# Substitutions in a minibinder against a PAC2 family protein

The target is a PAC2 family protein: MPVSGELYERVANAPAVPPGLPLVILLTGFTDAGSAVSGLIEHLRDVSDPQPVAVYDNDVLLDYRARRPVFVFEQDHLTEYRPARLELSIAHDALGQQFLVLSGYEPDFAWNAFAQTVLDFAEEFAVSGVTWVHSIAMPVPHTRPISTTVSGNRKEITASMSVWRPRTQVPGTAGHLLEYRFAERGDRVVGFVLLVPHYLAETENPEAVIAAADRIMGSTGIVLGLDDLREGREEFLAKVNEQVEGNDELRQMVHTLENRYDAYMAGRDPEDADRFDEGGFDERDLPSADELAAELERYLATRPPGDDDKRSRS

The starting minibinder: MTKKEQAIENFEELMKIFLDYADEQLDKAINSGDSEYAIKNKYLSDLYSINIMVAQLKDQLREIEKQ

Modelled complex:
């Protein structure tokens, strides 16, 4: 049990942590479309042998009524307690290279104090760079590669993306706070947002897990074994394609998504290094995010009656 | 139609598809008795996605202006 306001306990007999390892941040508890992050945490447990270095105190950081632990009820007794676990661990990749992982539910409380502990760990271990990923549901087809948005201060990575030229508001997560704090201190940091097909966002999607792993490998140089995920991906896509082929409405939606995705990508050139003055684009002619959000809220409020009675609202 | 008009029409179609999804998921959460916290988080995650879609539209229109 932590003492005197400590947020974590160091693990007795934890492995030594060499300086200069990359840090991978895998936090859940907000959006996790396709189980991209939670699926990667599970995969690393299977293939990277993560060993805890520090374990965060759930009693300080979590609202248990928002984050209920799981118990297994078996016949007439409880057989298993599955509390949340937020931990810093050291793992190894398929080539034996070591890396640090911070994984688990993002805190419900004490975000600034939590963020400071992670910055302190990165300084203590002389972390070489920080990578984090998360995922959102988007109207994109499963028949095209998963796209990402990229943020942070690693210009060799962020220069290939320009989705942040317009200002936009995003709901903050602990991962966003960590990226902001690392960048503010001048640490090398990059964040990835995976754009996962909305109609697959509520299922475990091996394609999303592989996409998360690919971004981590590309930003850190670690080599993750993906064979089980690729096998699962083939089975998953076969099932999705069978469902699409058997449902005219779903097939038509996927074709629409494909056409729009292809039209969007045809108008972009991610290798265009000759980007001109951002001031040469007049954003006054574009609706603001607030104007679009207001119109979308109005659309939802005026949905026609005649849907299922339980869902009818005016 | 112009490239600009086509981009806006594409955005409107994608937004209709996404909003139908978002409404269905919100109704599932309400009908399953999810906590107010969980329902609010679902709404906020949808706004996140909408903001990314808007950012993509703005980026697309910027690229069209360059051509």
């Amino acid at each position: 049990m932590p003492v005197s306001g400590e947020l974590y306990e160091r693990v007795a007999n934890a492995p030594a942590v060499p300086p200069g390892l990359p840090l991978v941040i895998l936090l859940t508890g907000f959006t996790d479309a396709g189980s991209a992050v939670s699926g990667l945490i599970e995969h690393l447990r299977d293939v990277s042998d993560p060993q805890p270095v520090a374990v965060y105190d759930n009693d300080v950081l979590l609202d248990y009524r928002a984050r209920r632990p799981v118990f297994v009820f078996e016949q007439d007794h409880l057989t298993e307690y599955r509390p949340a676990r937020l931990e810093l661990s050291i793992a190894h990749d398929a080539l034996g290279q070591q890396f640090l992982v911070l994984s688990g539910y993002e805190p419900d409380f004490a975000w600034n104090a939590f963020a400071q502990t992670v910055l302190d760990f990165a300084e203590e271990f002389a972390v070489s760079g920080v990578t984090w990923v998360h995922s959102i549901a988007m109207p994109v087809p499963h028949t095209r590669p998963i796209s990402t948005t990229v943020s942070g201060n690693r210009k060799e990575i962020t220069a290939s993306m320009s989705v942040w030229r317009p200002r936009t508001q995003v709901p903050g997560t602990a991962g966003h706070l960590l990226e902001y704090r690392f960048a503010e201190r001048g640490d090398r940091v990059v964040g990835f947002v995976l754009l996962v097909p909305h109609y697959l966002a509520e299922t475990e999607n091996p394609e999303a897990v592989i996409a998360a792993a690919d971004r981590i490998m590309g930003s850190t140089g670690i080599v993750l074994g993906l064979d089980d995920l690729r096998e699962g991906r083939e089975e998953f896509l076969a099932k999705v394609n069978e469902q699409v082929e058997g449902n005219d409405e779903l097939r038509q939606m996927v074709h629409t998504l494909e056409n729009r995705y292809d039209a969007y990508m045809a108008g972009r050139d991610p290798e265009d290094a000759d980007r001109f003055d951002e001031g040469g684009f007049d954003e006054r002619d574009l609706p603001s995010a607030d104007e679009l959000a207001a119109e979308l809220e109005r659309y939802l409020a005026t949905r026609p009656p005649g849907d299922d009675d339980k869902r009818s609202r005016s | 139609m112009t490239k600009k008009e086509q981009a806006i029409e594409n955005f409107e179609e994608l937004m209709k598809i996404f909003l139908d999804y978002a409404d269905e998921q919100l109704d599932k959460a309400i009908n399953s008795g999810d906590s107010e916290y969980a329902i609010k988080n679902k709404y906020l995650s949808d706004l996140y996605s909408i903001n990314i879609m808007v950012a993509q539209l703005k980026d697309q229109l910027r690229e069209i202006e360059k051509q």

Every structure and outcome here reflects how a prediction model sees the interface, and none comes from an experiment.

## L14W, Y48S, D59T and R62L

In the starting binder, Y48 lies against target I136, V170 and P171 and hydrogen-bonds to H134 and H176. L14 rests on target P139 and R260, D59 forms a salt bridge with target R268, and R62 grazes the surface.

The mutant is predicted to be deleterious, so the starting design remains the parent sequence. W14 adds a hydrogen bond to the target backbone, and T59 and L62 reach target F281, but S48 only brushes target P171. Emptying the tyrosine's site is a likely cost, though the other substitutions may contribute.

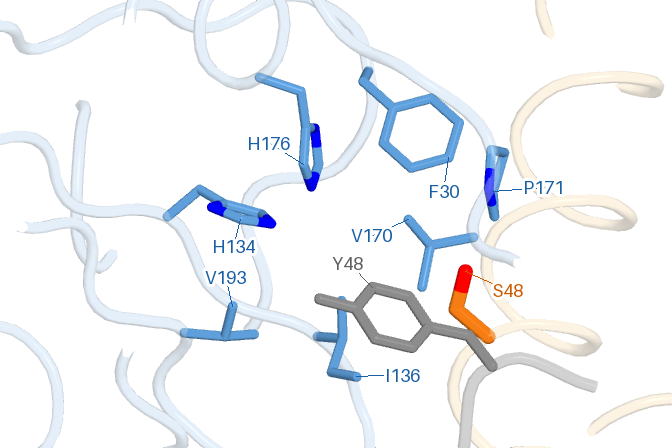
Y48S beside target H134, I136, P171 and H176, with the old side chain gray, the new one orange and target residues blue. Here and below, any dashes link polar atoms that lie close in one sampled model; the text counts only contacts that most of the models share.

## L61F and E63Q

Neither L61 nor E63, late in the binder's second helix, touches the target consistently. Replacing them is predicted to be neutral, and the parent sequence stands. F61 meets target P287 and Q63 bonds to the backbone of target D269. The binder also shifts and loses hydrogen bonds to target D108 and H176, which may cancel those gains.

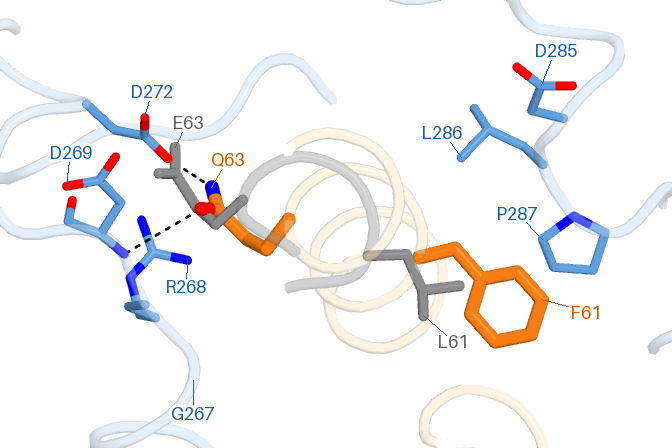
L61F and E63Q near target R268, D269, L286 and P287.

## Q56F and D59Q

Binder Q56 leans on target Y264, while D59 pairs with target R268. Predicted binding is essentially unchanged, and neither substitution is kept. F56 reaches a largely nonpolar pocket of target M138, T149, L195 and Y264, whereas Q59 makes only glancing contacts. Better burial may be offset by the lost salt bridge and by binder I52 leaving target W164.

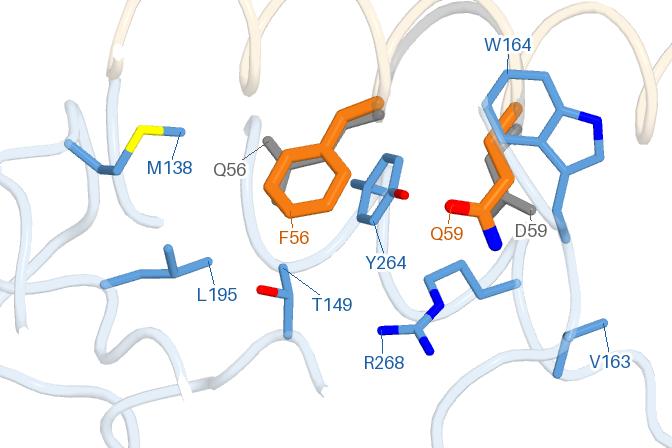
Q56F and D59Q with target M138, T149, L195, Y264 and R268.

## N10D, L19A, Y21V and S45Q

On the binder's first helix, N10 hydrogen-bonds to target R260, L19 touches target Y299, and Y21 covers target A137 and H198 while bonding to E202. S45, on the second helix, sits against target F30.

This mutant is predicted to diminish binding sharply and is dropped. Q45 gains a bond to the backbone of target F30, but D10 loses its hydrogen bond, A19 falls out of contact, and V21 retains only target H198. The shorter side chains probably leave the first helix poorly supported.

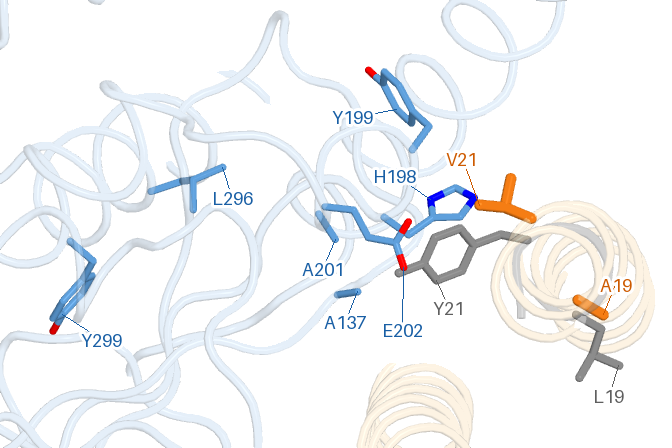
Y21V and L19A with target A137, H198, E202 and Y299.

## K58D and D59Q

Binder K58 only skims target A289, and D59 holds the salt bridge to target R268. The pair is predicted to be beneficial, and this mutant becomes the parent sequence.

In the shifted pose, D58 lies against target F281, Q59 meets target W164, and binder D20 pairs with target R303. The bridge to R268 thus seems dispensable, although neither substitution is tested alone.

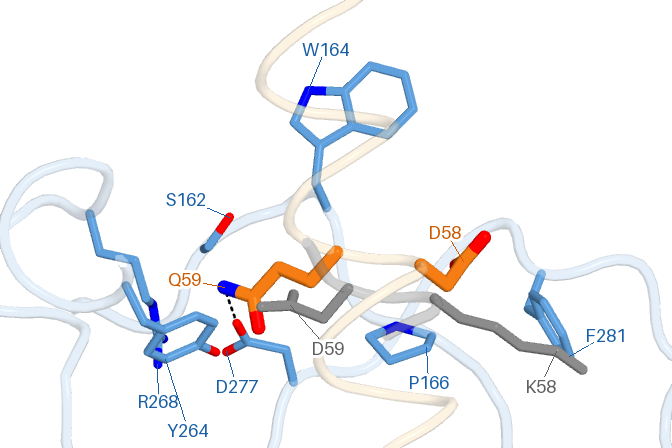
K58D and D59Q among target W164, R268 and F281.

## I52M and K66Y

Binder I52 sits on target I136 and M138, and K66 has no stable partner. The predicted effect is neutral, leaving the parent sequence as it is. M52 keeps both neighbors and adds target T149, while Y66 finds target R275, F276 and F281. The contacts do not explain why these additions bring no gain.

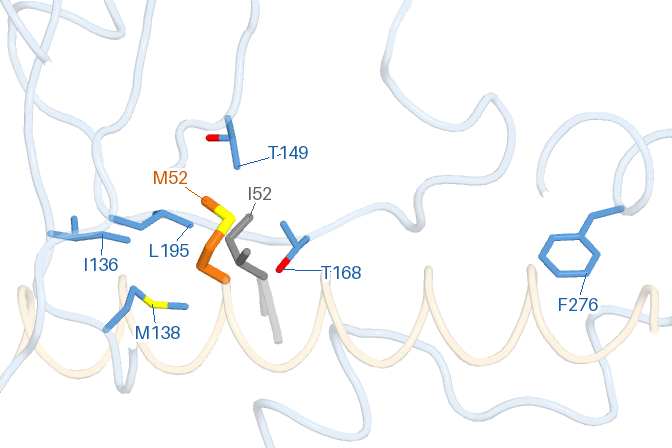
I52M beside target I136, M138 and T149.

## Q6D and Y48K

Binder Q6 has a fleeting contact with target R260, and Y48 fills the site beside target H134 and H176. These substitutions are predicted to be strongly deleterious and are discarded.

D6 makes no lasting contact. K48 still hydrogen-bonds to both histidines, but no longer packs against them or target V170. Together with the Y48S mutant, this suggests that the site needs the ring's broad surface, and burying a charge may cost more still.

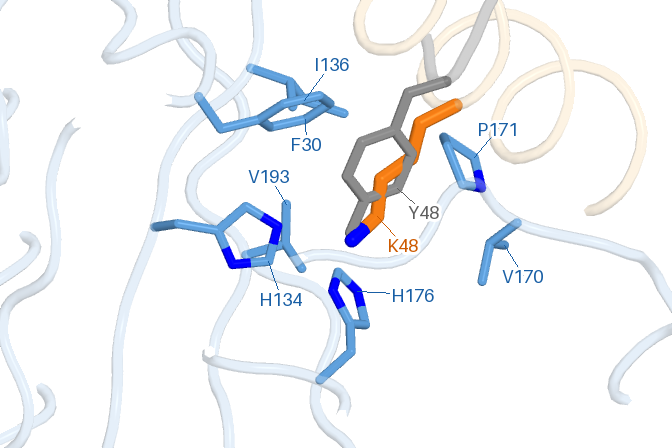
Y48K among target H134, I136, V170, H176 and V193.

## L19F and M53F

Binder L19 contacts target Y299, and M53 lies over target M138 and P139. A large loss of binding is predicted, so the parent sequence is retained. Each phenylalanine keeps its predecessor's partners, but the pose moves and binder D20 loses its bridge to target R303. The rigid rings may fit poorly, though the contacts alone do not account for so large a drop.

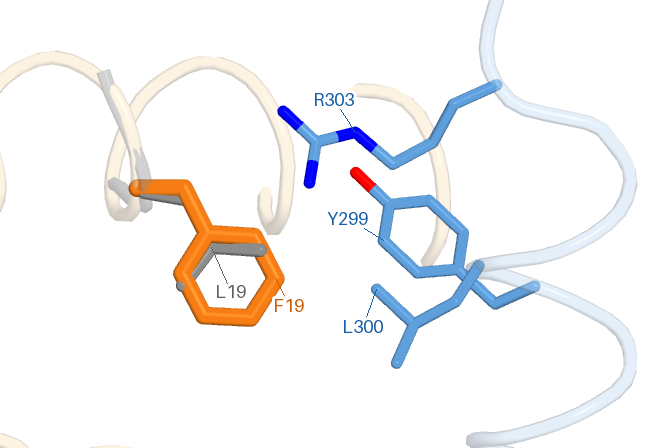
L19F near target Y299, L300 and R303, with the old binder laid onto the new pose.

## A55G and Q56F

Binder A55 touches target P166, and its neighbor Q56 touches target Y264. This combination is predicted to boost binding and is carried forward.

G55 makes little contact, while F56 settles among target M138, T149, W164, P166, L195 and Y264. Binder D58 also gains a salt bridge to target R167. In the earlier, neutral Q56F mutant, the ring does not pack against W164 or P166. Removing the methyl group at 55 may let that target loop approach it, although K58D also distinguishes the two mutants.

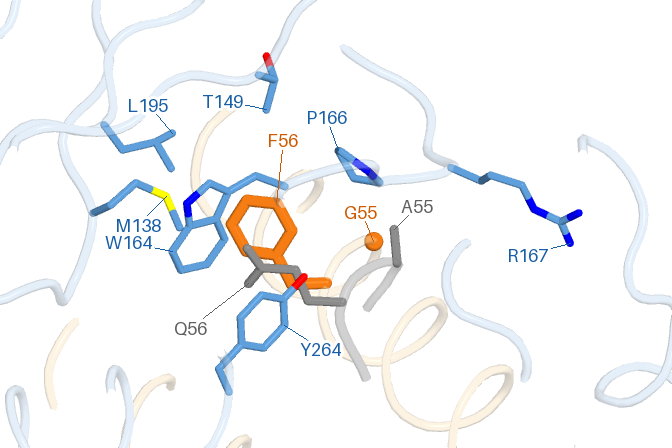
A55G and Q56F with target M138, W164, P166, L195 and Y264.

## N41D, Y43R, S49A and N51H

Binder N41, S49 and N51 hydrogen-bond to the target backbone at G29, A137 and Q169 respectively, while Y43 has no regular partner. The mutant is predicted to be highly deleterious and is set aside.

H51 preserves the bonds at its position, and R43 scarcely reaches the target. D41 trades its contacts for a salt bridge with target R67, and A49 lacks the hydroxyl that bonds to A137. Backbone groups left without partners at an interface are costly, which plausibly explains the loss.

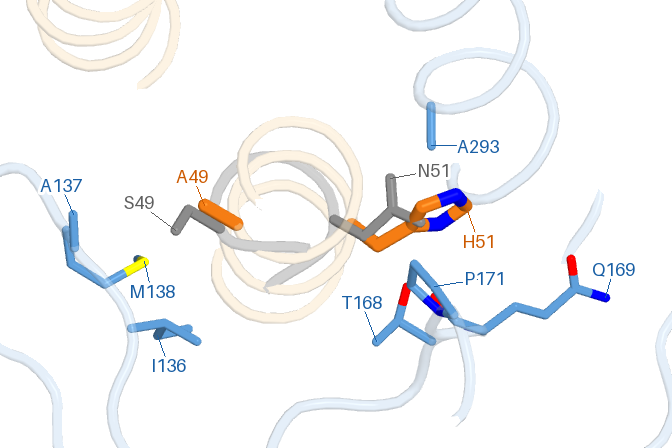
S49A and N51H beside target A137, T168 and Q169.

## F18Y, Y21N, I50V and D58I

Binder F18 and Y21 share the surface around target A137 and H198, I50 grazes target L296, and D58 pairs with target R167. The substitutions are predicted to diminish binding, and the parent sequence stays.

Y18 keeps the same neighbors and V50 remains marginal. N21 bonds to the backbone of target H198 but gives up A137 and E202, and I58 exchanges its salt bridge for contact with target A293. As with valine, a smaller residue at 21 may cover too little surface.

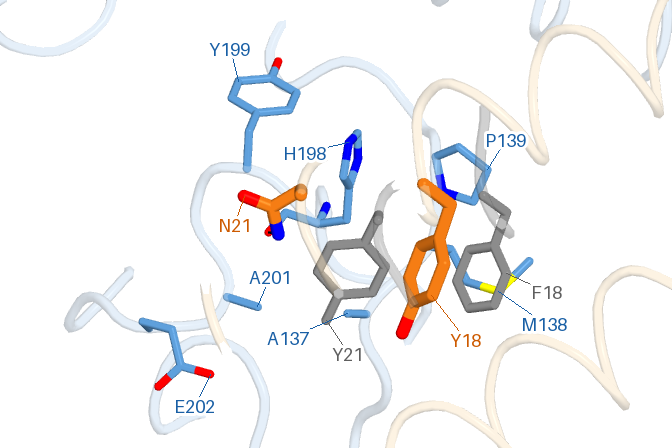
F18Y and Y21N with target A137, P139, H198 and E202.

## Y21W, I52M, Q60E and K66R

Binder Y21 spans target A137, H198 and E202, I52 rests on target I136 and M138, and Q60 meets target Y264. K66 now pairs with target D272, close to the like-charged R275. The prediction is a boost in binding, and all four substitutions enter the parent sequence.

W21 packs across the tyrosine's partners, adds target A201 and bonds to the backbone of H198. M52 touches target I136 and P166, E60 stays on target Y264, and R66 lies against target R275. The larger ring is an appealing explanation, given the valine and asparagine mutants, but its effect is not isolated.

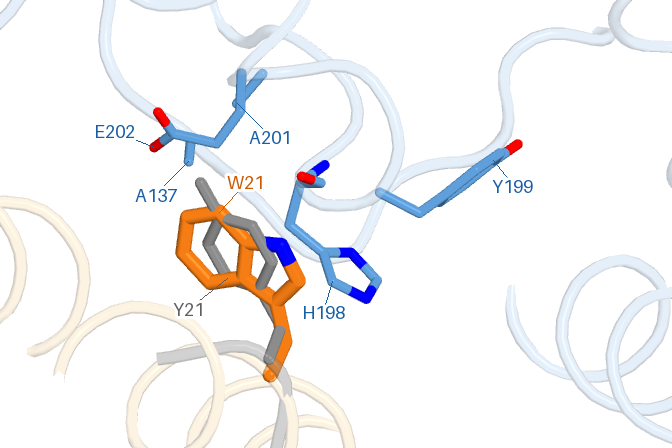
Y21W against target A137, H198, A201 and E202.

## I30L and G55P

Binder I30 makes no persistent contact, and G55 lightly brushes the target loop from P166 to T168. This mutant is predicted to be deleterious and is not adopted.

L30 remains out of contact. P55 presses on target W164, P166 and T168, while the binder shifts and its first helix loses contacts with target Y299 and R303. Proline may distort the second helix or crowd a loop that glycine accommodates.

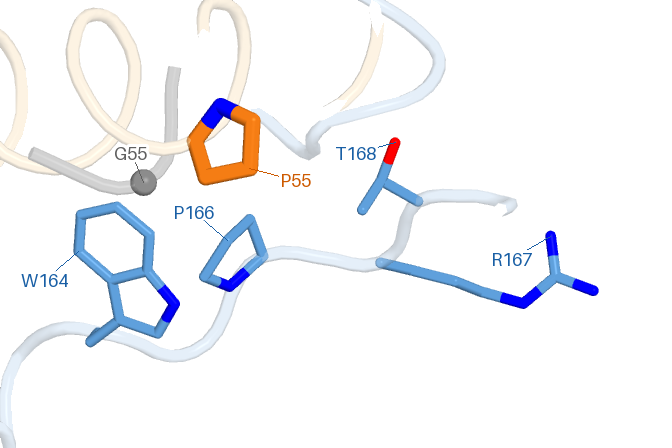
G55P beside target W164, P166, R167 and T168.

## Y37W, L44R, N51F and Q59F

Binder Y37 hydrogen-bonds to target R67 and D108, and L44 rests on target F30. N51 bonds to the backbone of target Q169, and Q59 to target Y264 and the backbone of V163 and R165. The set is predicted to be neutral, so the parent sequence is unchanged.

Those side-chain hydrogen bonds disappear, but W37 lies on target A66 and R67, R44 on target F30, F51 on target Q169, and F59 on target V163, R165 and F276. Aromatic packing may roughly repay the lost polar contacts.

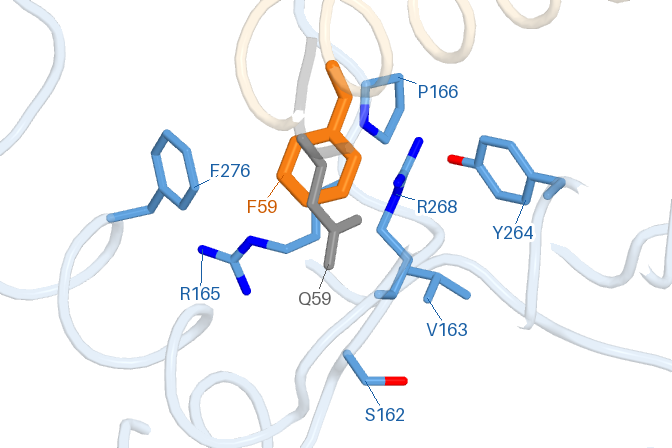
Q59F near target V163, R165, Y264 and F276.

## The final design and what the target favors

The best design carries Y21W, I52M, A55G, Q56F, K58D, D59Q, Q60E and K66R. It is predicted to bind far better than the starting design, with a confidently modelled interface.

Its sequence: MTKKEQAIENFEELMKIFLDWADEQLDKAINSGDSEYAIKNKYLSDLYSINMMVGFLDQELREIERQ

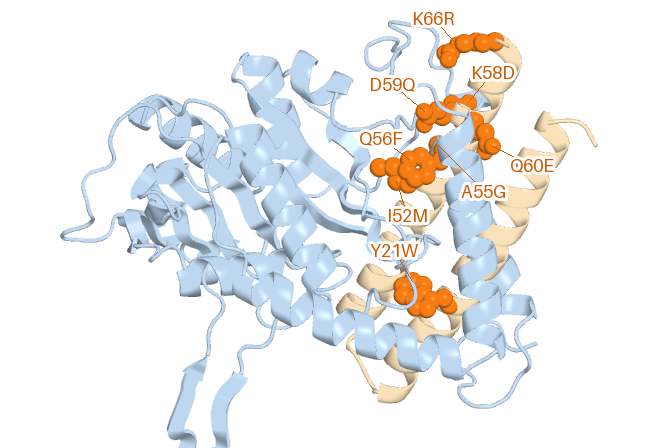
The final complex, with the target pale blue, the binder pale orange and side chains that differ from the start as orange spheres.

The predictions favor aromatic anchors on both binder helices, although every mutant combines substitutions and individual roles are inferred. Tyrosine at 48 offers both a ring and a hydroxyl to the site at target H134 and H176. A large ring at 21, tryptophan in the best design, joins binder F18 over target A137 and H198. Phenylalanine at 56 fills the pocket between target M138, W164 and Y264, and appears to do best with glycine beside it at 55.

Around these anchors, the favored binders keep leucine at 19, methionine at 53, and the small polar N41 and S49, which bond to the target backbone. Aspartate at 58 and glutamine at 59 are favored as a pair. Binder positions 37, 44, 51, 52, 59, 61, 63 and 66 appear more tolerant, and extra contacts near the C-terminus do not by themselves improve predicted binding.

The predictions argue against shrinking residue 21, removing the ring at 48, placing proline at 55, putting phenylalanine at both 19 and 53, or giving up the hydrogen bonds from 41 and 49 together.